User: The target is L-threonylcarbamoyladenylate synthase from Flavobacteriales.

Target sequence: MVTKKCLEILSSGGVIIYPTDTVYGIGCDATNLSSISKINEIKNRKSNTPLICLMNGLEMVKNYVADLPDVSEKYLLDSNEPTTVIFNKSKNIDSYPTSIAVRIPKNKICLQLINKLKKPITSTSANFSGEKIPKYFKEIDKNLLKLVDYSINFDENQQNKASRIVSIDEMSNVKVIRS

Starting minibinder: SMEDIAREFQKLMDDGPLDHFDEIAGYLRKFGEQLSALLKEFGEHADHDEHVQKLRKIYKSMQESYEELFKEVYKNS

Structure prediction before any mutation:
């Protein structure tokens, strides 16, 4: 399902729509600040608004999160509930100079994208702000599809529910941000 | 001082928190790290020290403000 053209677009700073284990996402190379700005413009948000980073495993997380708290693995790898973890101390990623929100997706397409790109991919829902989150590809606003550079049309029983979000601070305190 | 960190945090929150997101996140991190070090220094006495308890309350308030930002930032993520 992941094509050579899709990877070329991502590598060149392009923006894609792709299926995740939660909802269809809009994403780019998370290390590319201008691509993140483009997504924020599409979503009508401030250009430097941070986006969730999808990562392929704990090894990648450790490359981009300084001093990863031991408790983090429980939340990042939760088998029952997709969970995004906000960490206060990023590293090695100029587009996220302080905090970074991280999720490890379970679906094959996301893992293939990240594995082949070898970099985190950003995620935000594939809808204009205030509109319904689409369950199926055909429900994605056609005007939104025109604004991205590539789309992966593959319905994987995505839920219409975004991930749980927790934050973990420097003292290993865990707070639920969104359940 | 930790009170100075909290004051700068609040100033940025008042001025336009989404325009200052990374700076706000940095101040929260700095405050939390200093509080953690202070709690280790005081050990068992921390629960009885008025200044330490004030700082814990300030941190909780800063976290709540920051959490409100995250709800808006990640609203559709």
């Amino acid at each position: 399902m992941v094509t050579k053209k899709c990877l070329e677009i991502l590598s060149s700073g392009g923006v894609i729509i792709y299926p995740t284990d939660t909802v269809y996402g809009i994403g780019c190379d998370a290390t590319n600040l201008s691509s993140i700005s483009k997504i924020n413009e599409i979503k009508n948000r401030k250009s430097n608004t941070p986006l969730i980073c999808l990562m392929n495993g704990l090894e990648m997380v450790k490359n981009y999160v300084a001093d990863l708290p031991d408790v983090s693995e429980k939340y990042l790898l939760d088998s029952n509930e997709p969970t995004t973890v906000i960490f206060n101390k990023s590293k090695n990623i100029d587009s996220y100079p302080t905090s970074i929100a991280v999720r490890i997706p379970k679906n094959k397409i996301c893992l293939q994208l990240i594995n082949k790109l070898k970099k985190p991919i950003t995620s935000t829902s594939a809808n204009f702000s205030g509109e319904k989150i689409p369950k199926y590809f055909k429900e994605i606003d056609k005007n939104l599809l025109k604004l991205v550079d590539y789309s992966i049309n593959f319905d994987e029983n995505q839920q219409n529910k975004a991930s749980r979000i927790v934050s973990i601070d420097e003292m290993s305190n865990v707070k639920v941000i969104r359940s | 001082s930790m009170e100075d960190i909290a004051r700068e945090f609040q100033k940025l929150m008042d001025d336009g928190p989404l325009d200052h997101f990374d700076e706000i996140a940095g101040y929260l991190r700095k405050f939390g790290e200093q509080l953690s070090a202070l709690l280790k220094e005081f050990g068992e006495h921390a629960d009885h020290d008025e200044h330490v308890q004030k700082l814990r309350k300030i941190y909780k308030s800063m976290q709540e403000s920051y959490e409100e930002l995250f709800k808006e930032v990640y609203k559709n993520s």

Reply: All structures and outcomes here are computed predictions, with no experimental confirmation.

User: The first design has G32Q and E33H in binder helix 2. G32 has no regular target contact, while E33 rests against the like-charged target E170. Does the pair favour binding or disfavour it?

Reply: Neither, the prediction suggests. H33 hydrogen-bonds to target E170, and Q32 grazes target E170 and M171. Removing the like-charge pairing brings no evident gain in this combination, so the starting design remains the reference.

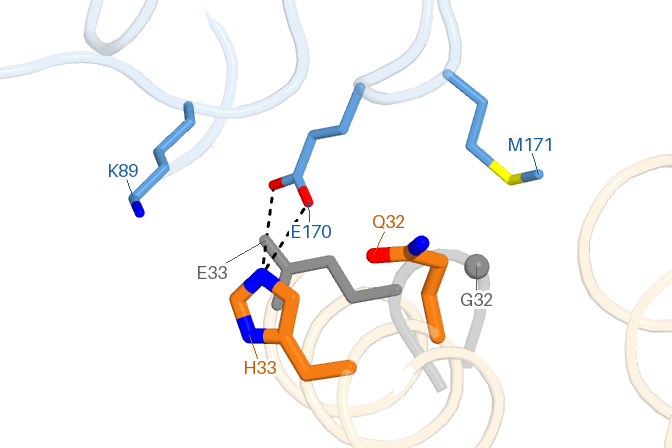
G32Q and E33H are shown near target K89, E170 and M171, with old side chains gray, new ones orange and target residues blue. In every panel, a dashed line is a polar contact in that particular model; the text goes by what most predictions agree on, which may be fewer bonds.

User: N76, in the binder's terminal loop, hydrogen-bonds through its backbone to target S125. With N76A, would the complex be more or less stable?

Reply: About equally stable, as modelled. A76 keeps those bonds, presumably because they do not need the asparagine side chain.

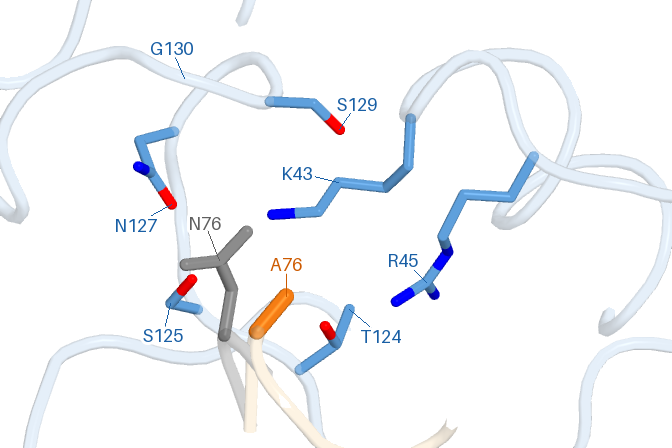
N76A is shown near target R45, T124 and S125.

User: Binder A25, in helix 2, just brushes target T98 and S99. Is it correct that A25N outperforms the reference?

Reply: No, predicted performance is on par. N25 lies against target T98 and hydrogen-bonds to it. Elsewhere the binder gains some packing but loses polar links to target S99 and K175, so the changes may cancel.

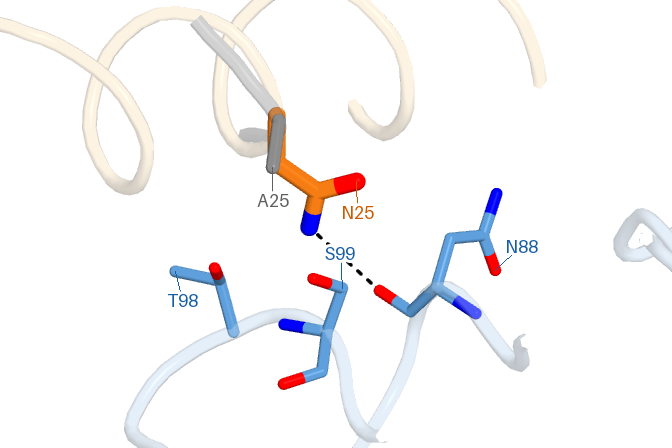
A25N is shown with target N88, T98 and S99.

User: Binder Y74, in helix 4, nestles among target P50, L51, I52, I86, A101 and I165, its backbone bonded to target R178. Before I order Y74R, does it hurt binding?

Reply: Yes, predicted binding suffers badly, and no reliable bound arrangement emerges. This hydrophobic pocket probably cannot accept a charge in place of an aromatic ring.

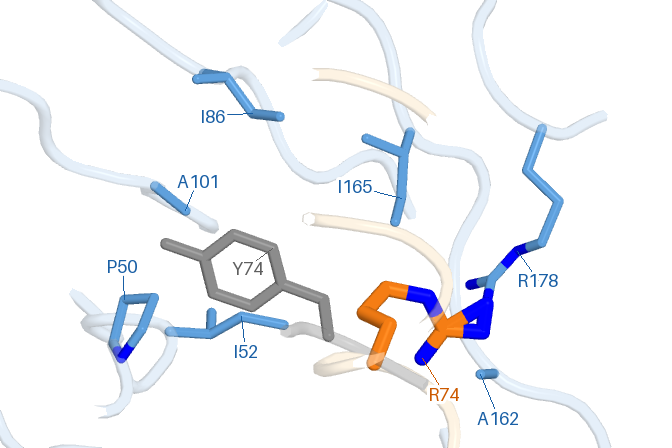
Y74R is shown with target P50, I52, I86, A101 and I165.

User: Binder K60, in helix 4, skims target K175, and binder N76 has its backbone bonds to target S125. Should I expect K60Q with N76I to leave binding intact, or change it?

Reply: Expect a large change for the worse. The binder cannot be placed with confidence. Since alanine is tolerated at 76, branched isoleucine may crowd or constrain the loop, but neither substitution is isolated.

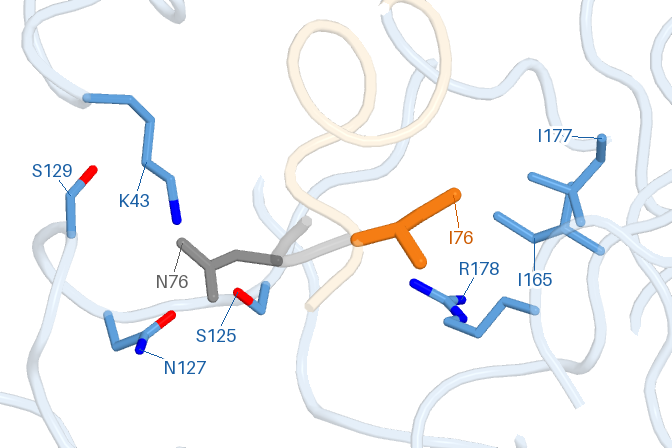
N76I, laid onto the reference's pose, is shown near target K43, S125 and N127.

User: The binder's last residue, S77, touches target I52 and makes a backbone hydrogen bond to target R178. Does S77K favour binding or disfavour it?

Reply: It disfavours predicted binding. K77 keeps both contacts and reaches target T124, but binder N76 loses its bond to the backbone of target S125. The longer side chain may displace the loop.

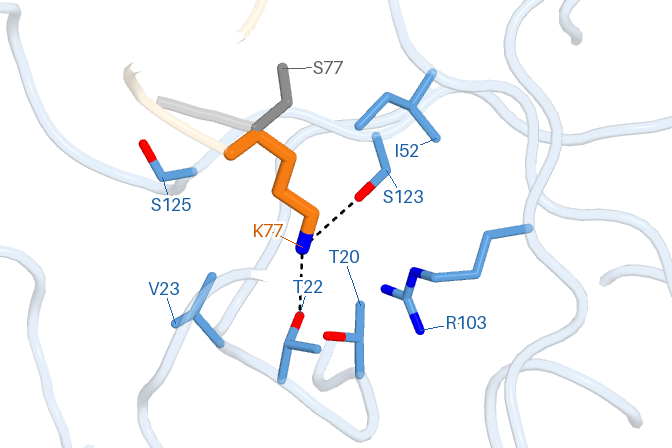
S77K is shown near target I52, R103, S123 and S125.

User: Binder D22, in helix 2, touches target P97 and hydrogen-bonds to target T98. Would D22T make the complex more or less stable?

Reply: About equally stable, by prediction. T22 gives up those contacts and only grazes target N48. A new hydrogen bond from binder R29 to the backbone of target P97 may compensate.

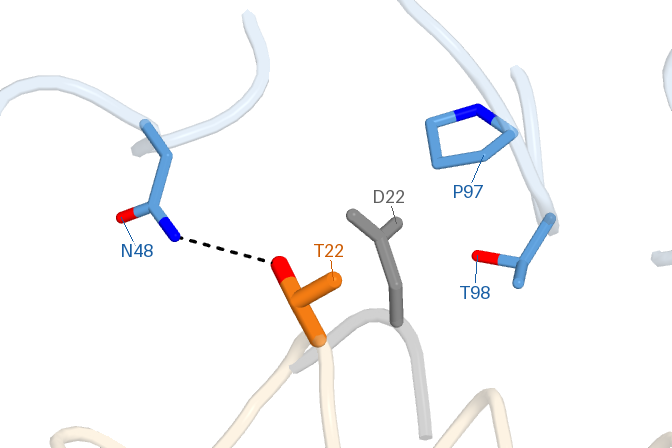
D22T is shown with target N48, P97 and T98.

User: Binder R29, in helix 2, lies against target N88, K89 and E170, and binder F70, in helix 4, against target I86. Is it correct that R29M with F70Y outperforms the reference?

Reply: No, it is predicted to underperform. M29 retains only target K89, Y70 still meets target I86, and the binder loop loses its bond to the backbone of target S125. Either the missing arginine contacts or a hydroxyl beside a hydrophobic surface could be responsible.

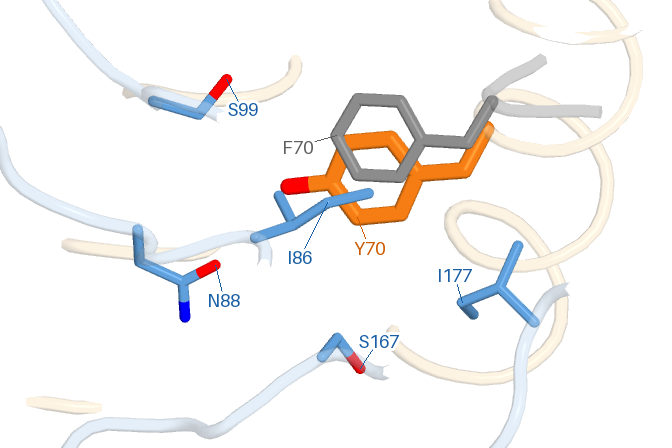
F70Y is shown near target I86, S99 and I177.

User: Binder D19, in helix 2, forms a salt bridge with target K46, and binder S77 contacts target I52 and R178. Before I order D19F with S77K, does the pair hurt binding?

Reply: Yes, computed binding suffers greatly, with no trustworthy placement of the binder. S77K is already unfavourable alone, and removing the charge that pairs with target K46 plausibly adds to the damage.

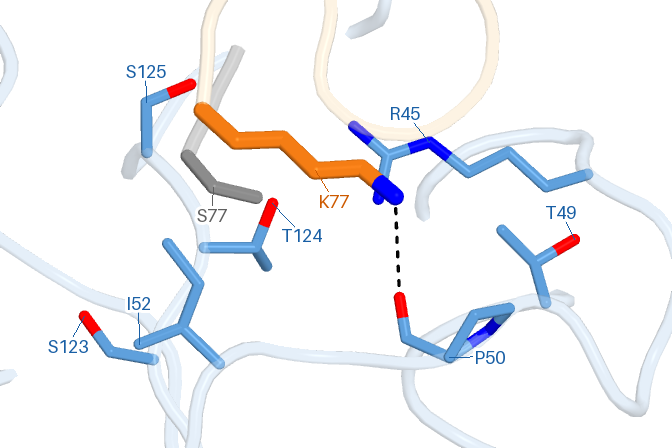
S77K is shown near target I52, T124 and S125.

User: Should I expect F70L, replacing the binder ring that rests on target I86, to leave binding intact or change it?

Reply: Expect a large change for the better, making this design the reference. L70 touches both target I86 and I177. In helix 2, binder F21 gains target S99 and binder A25 gains target N88 and T98, although some contacts go, including binder E67's salt bridge to target K175. The smaller aliphatic side chain probably fits the isoleucines better and lets the helices settle.

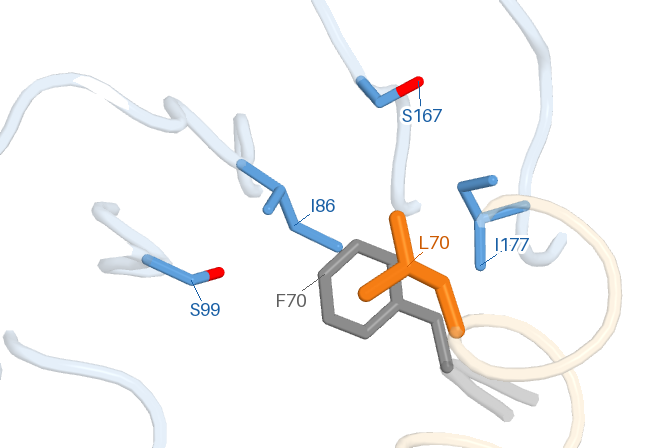
F70L is shown with target I86, S99, S167 and I177.

User: Binder Y74 still sits among target P50, I52, I86, A101 and I165. Does Y74D favour binding or disfavour it?

Reply: It strongly disfavours modelled binding, leaving no dependable pose. With either charge faring so poorly, the pocket appears to need a large, mostly nonpolar occupant.

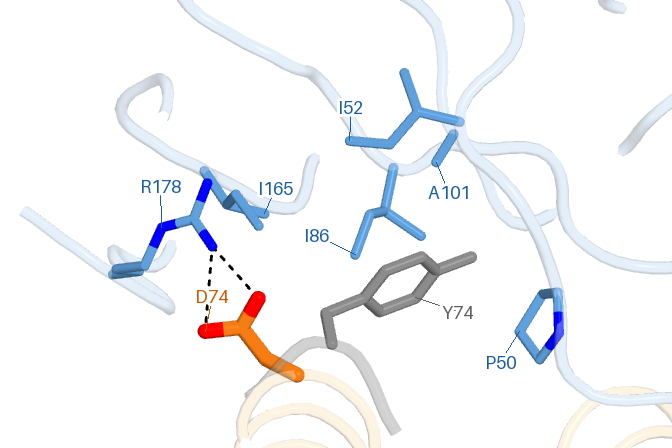
Y74D is shown with target P50, I52, I86, A101 and I165.

User: Binder A25 now touches target T98 and bonds through its backbone to target N88, while binder N76 only brushes target R45, T124 and S125. With A25L and N76L, would the complex be more or less stable?

Reply: Far less stable, as predicted. L25 contacts target N88, T98 and S99, and L76's backbone bonds to target R45. However, binder Q63 and Y66 lose their hydrogen bonds to target D169 and S99. L25 may wedge the surfaces apart, though this pair cannot assign the blame.

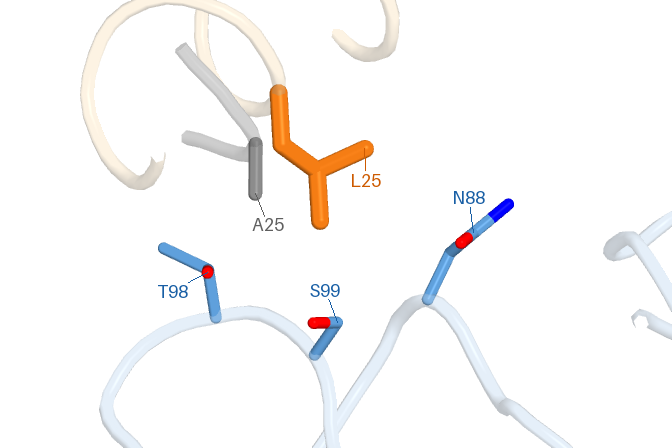
A25L is shown with target N88, T98 and S99.

User: Binder E23, in helix 2, and S65, in helix 4, make no lasting target contact. Is it correct that E23K with S65D outperforms the reference?

Reply: No, computed performance is on par. Neither new side chain engages the target, which probably explains why the charge changes matter so little.

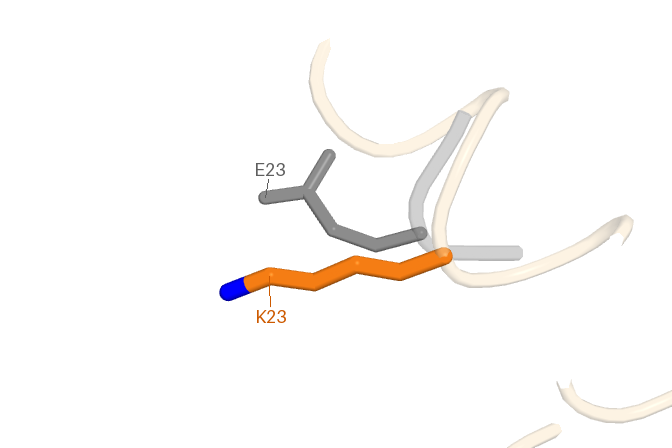
E23K is shown with no target residue close enough to draw.

User: Binder A25 contacts target N88 and T98, and its neighbour G26 grazes target T98. Before I order A25N with G26H, does the pair hurt binding?

Reply: Yes, predicted binding suffers. N25 touches target T98 and bonds to the backbone of target N88, H26 finds no steady partner, and binder Y66 loses its bonds to target N88 and S99. A25N alone is neutral in the starting design, which casts suspicion on G26H, but the reference has since changed.

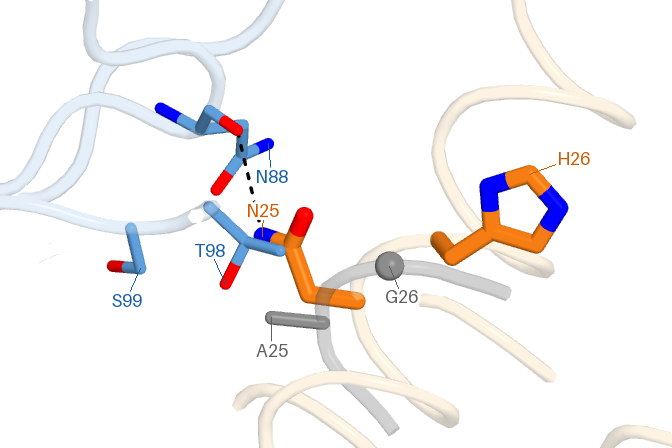
A25N and G26H are shown with target N88, T98 and S99.

User: Binder S36, in helix 2, currently has no regular target contact, and binder E67, in helix 4, leans on target K175. Should I expect S36R with E67V to leave binding intact, or change it?

Reply: Expect a change for the better, so both join F70L in the reference. V67 contacts target K175 and I177, while R36 only skims target E170 and M171. Binder L35 gains target M171 and binder Y59 bonds to target D169, though binder Y74 loses its backbone bond to target R178. Valine may extend the hydrophobic patch beside binder L70, but the credit belongs to the pair.

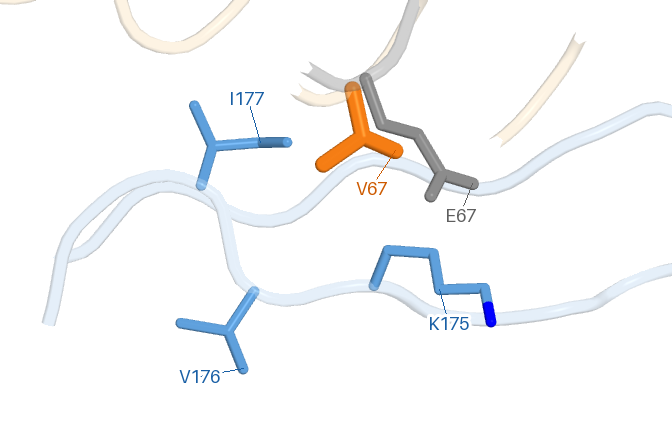
E67V is shown with target K175, V176 and I177.

User: In this reference, binder A25 rests on target T98. Does A25L alone favour binding or disfavour it?

Reply: It strongly disfavours predicted binding. L25 again meets target N88, T98 and S99, but binder F21 and D22 lose target P50 and P97. Target K89 loses its salt bridge with binder E33 and sits near the like-charged binder R29. Leucine probably shifts helix 2, whereas the somewhat smaller asparagine can hydrogen-bond to this polar patch.

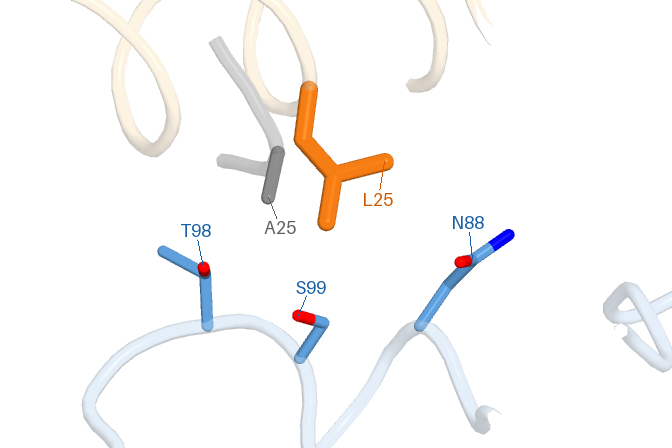
A25L is shown beside target N88, T98 and S99.

User: Binder Q63, in helix 4, hydrogen-bonds to target D169. Would Q63K make the complex more or less stable?

Reply: About equally stable in the prediction, so the reference stands. K63 forms a salt bridge with target D169, but binder Y59 loses its contacts with target D169 and M171, perhaps an even trade.

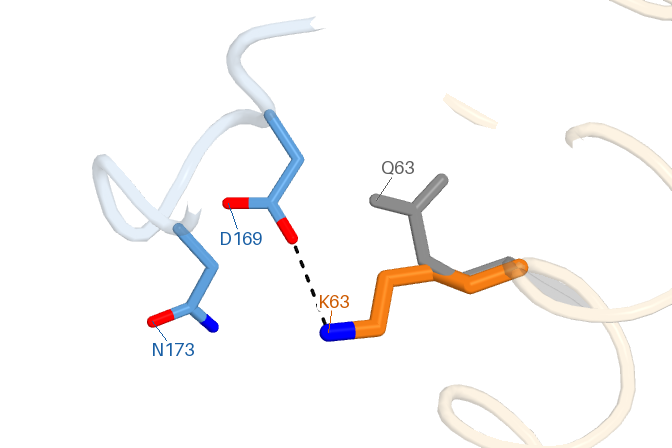
Q63K is shown with target D169 and N173.

User: Which design ranks best overall?

Reply: The one carrying S36R, E67V and F70L, which has a confidently modelled interface and is predicted to bind far better than the start.

Its sequence: SMEDIAREFQKLMDDGPLDHFDEIAGYLRKFGEQLRALLKEFGEHADHDEHVQKLRKIYKSMQESYVELLKEVYKNS

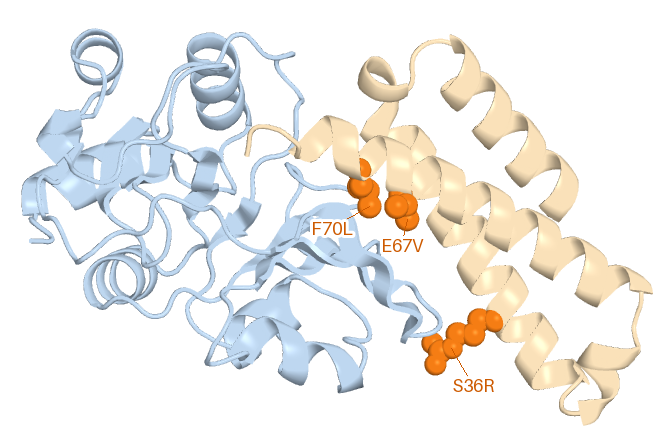
The whole final complex is shown with the target pale blue, the binder pale orange and side chains that differ from the start as orange spheres.

User: What does this target want from a binder?

Reply: The predictions favour a hydrophobic face on binder helix 4. Y74 fills the pocket formed by target P50, I52, I86, A101 and I165, and leucine at 70 suits target I86 and I177 much better than phenylalanine. Binder V67 adjoins that patch and is favoured together with R36.

Around this core, the best design pairs binder D19 and E33 with target K46 and K89, binder Y59 and Q63 with target D169, and binder Y66 with target N88 and S99. Binder positions 22, 33 and 63 tolerate the polar replacements tried, and a new hydrogen bond or salt bridge does not guarantee a predicted gain.

The predictions favour keeping binder position 25 small, and argue against leucine there, a charge at 74 and lysine at 77. D19F, G26H, R29M, K60Q, F70Y and bulky hydrophobic residues at 76 also warrant caution, though each appears only within an unfavourable pair.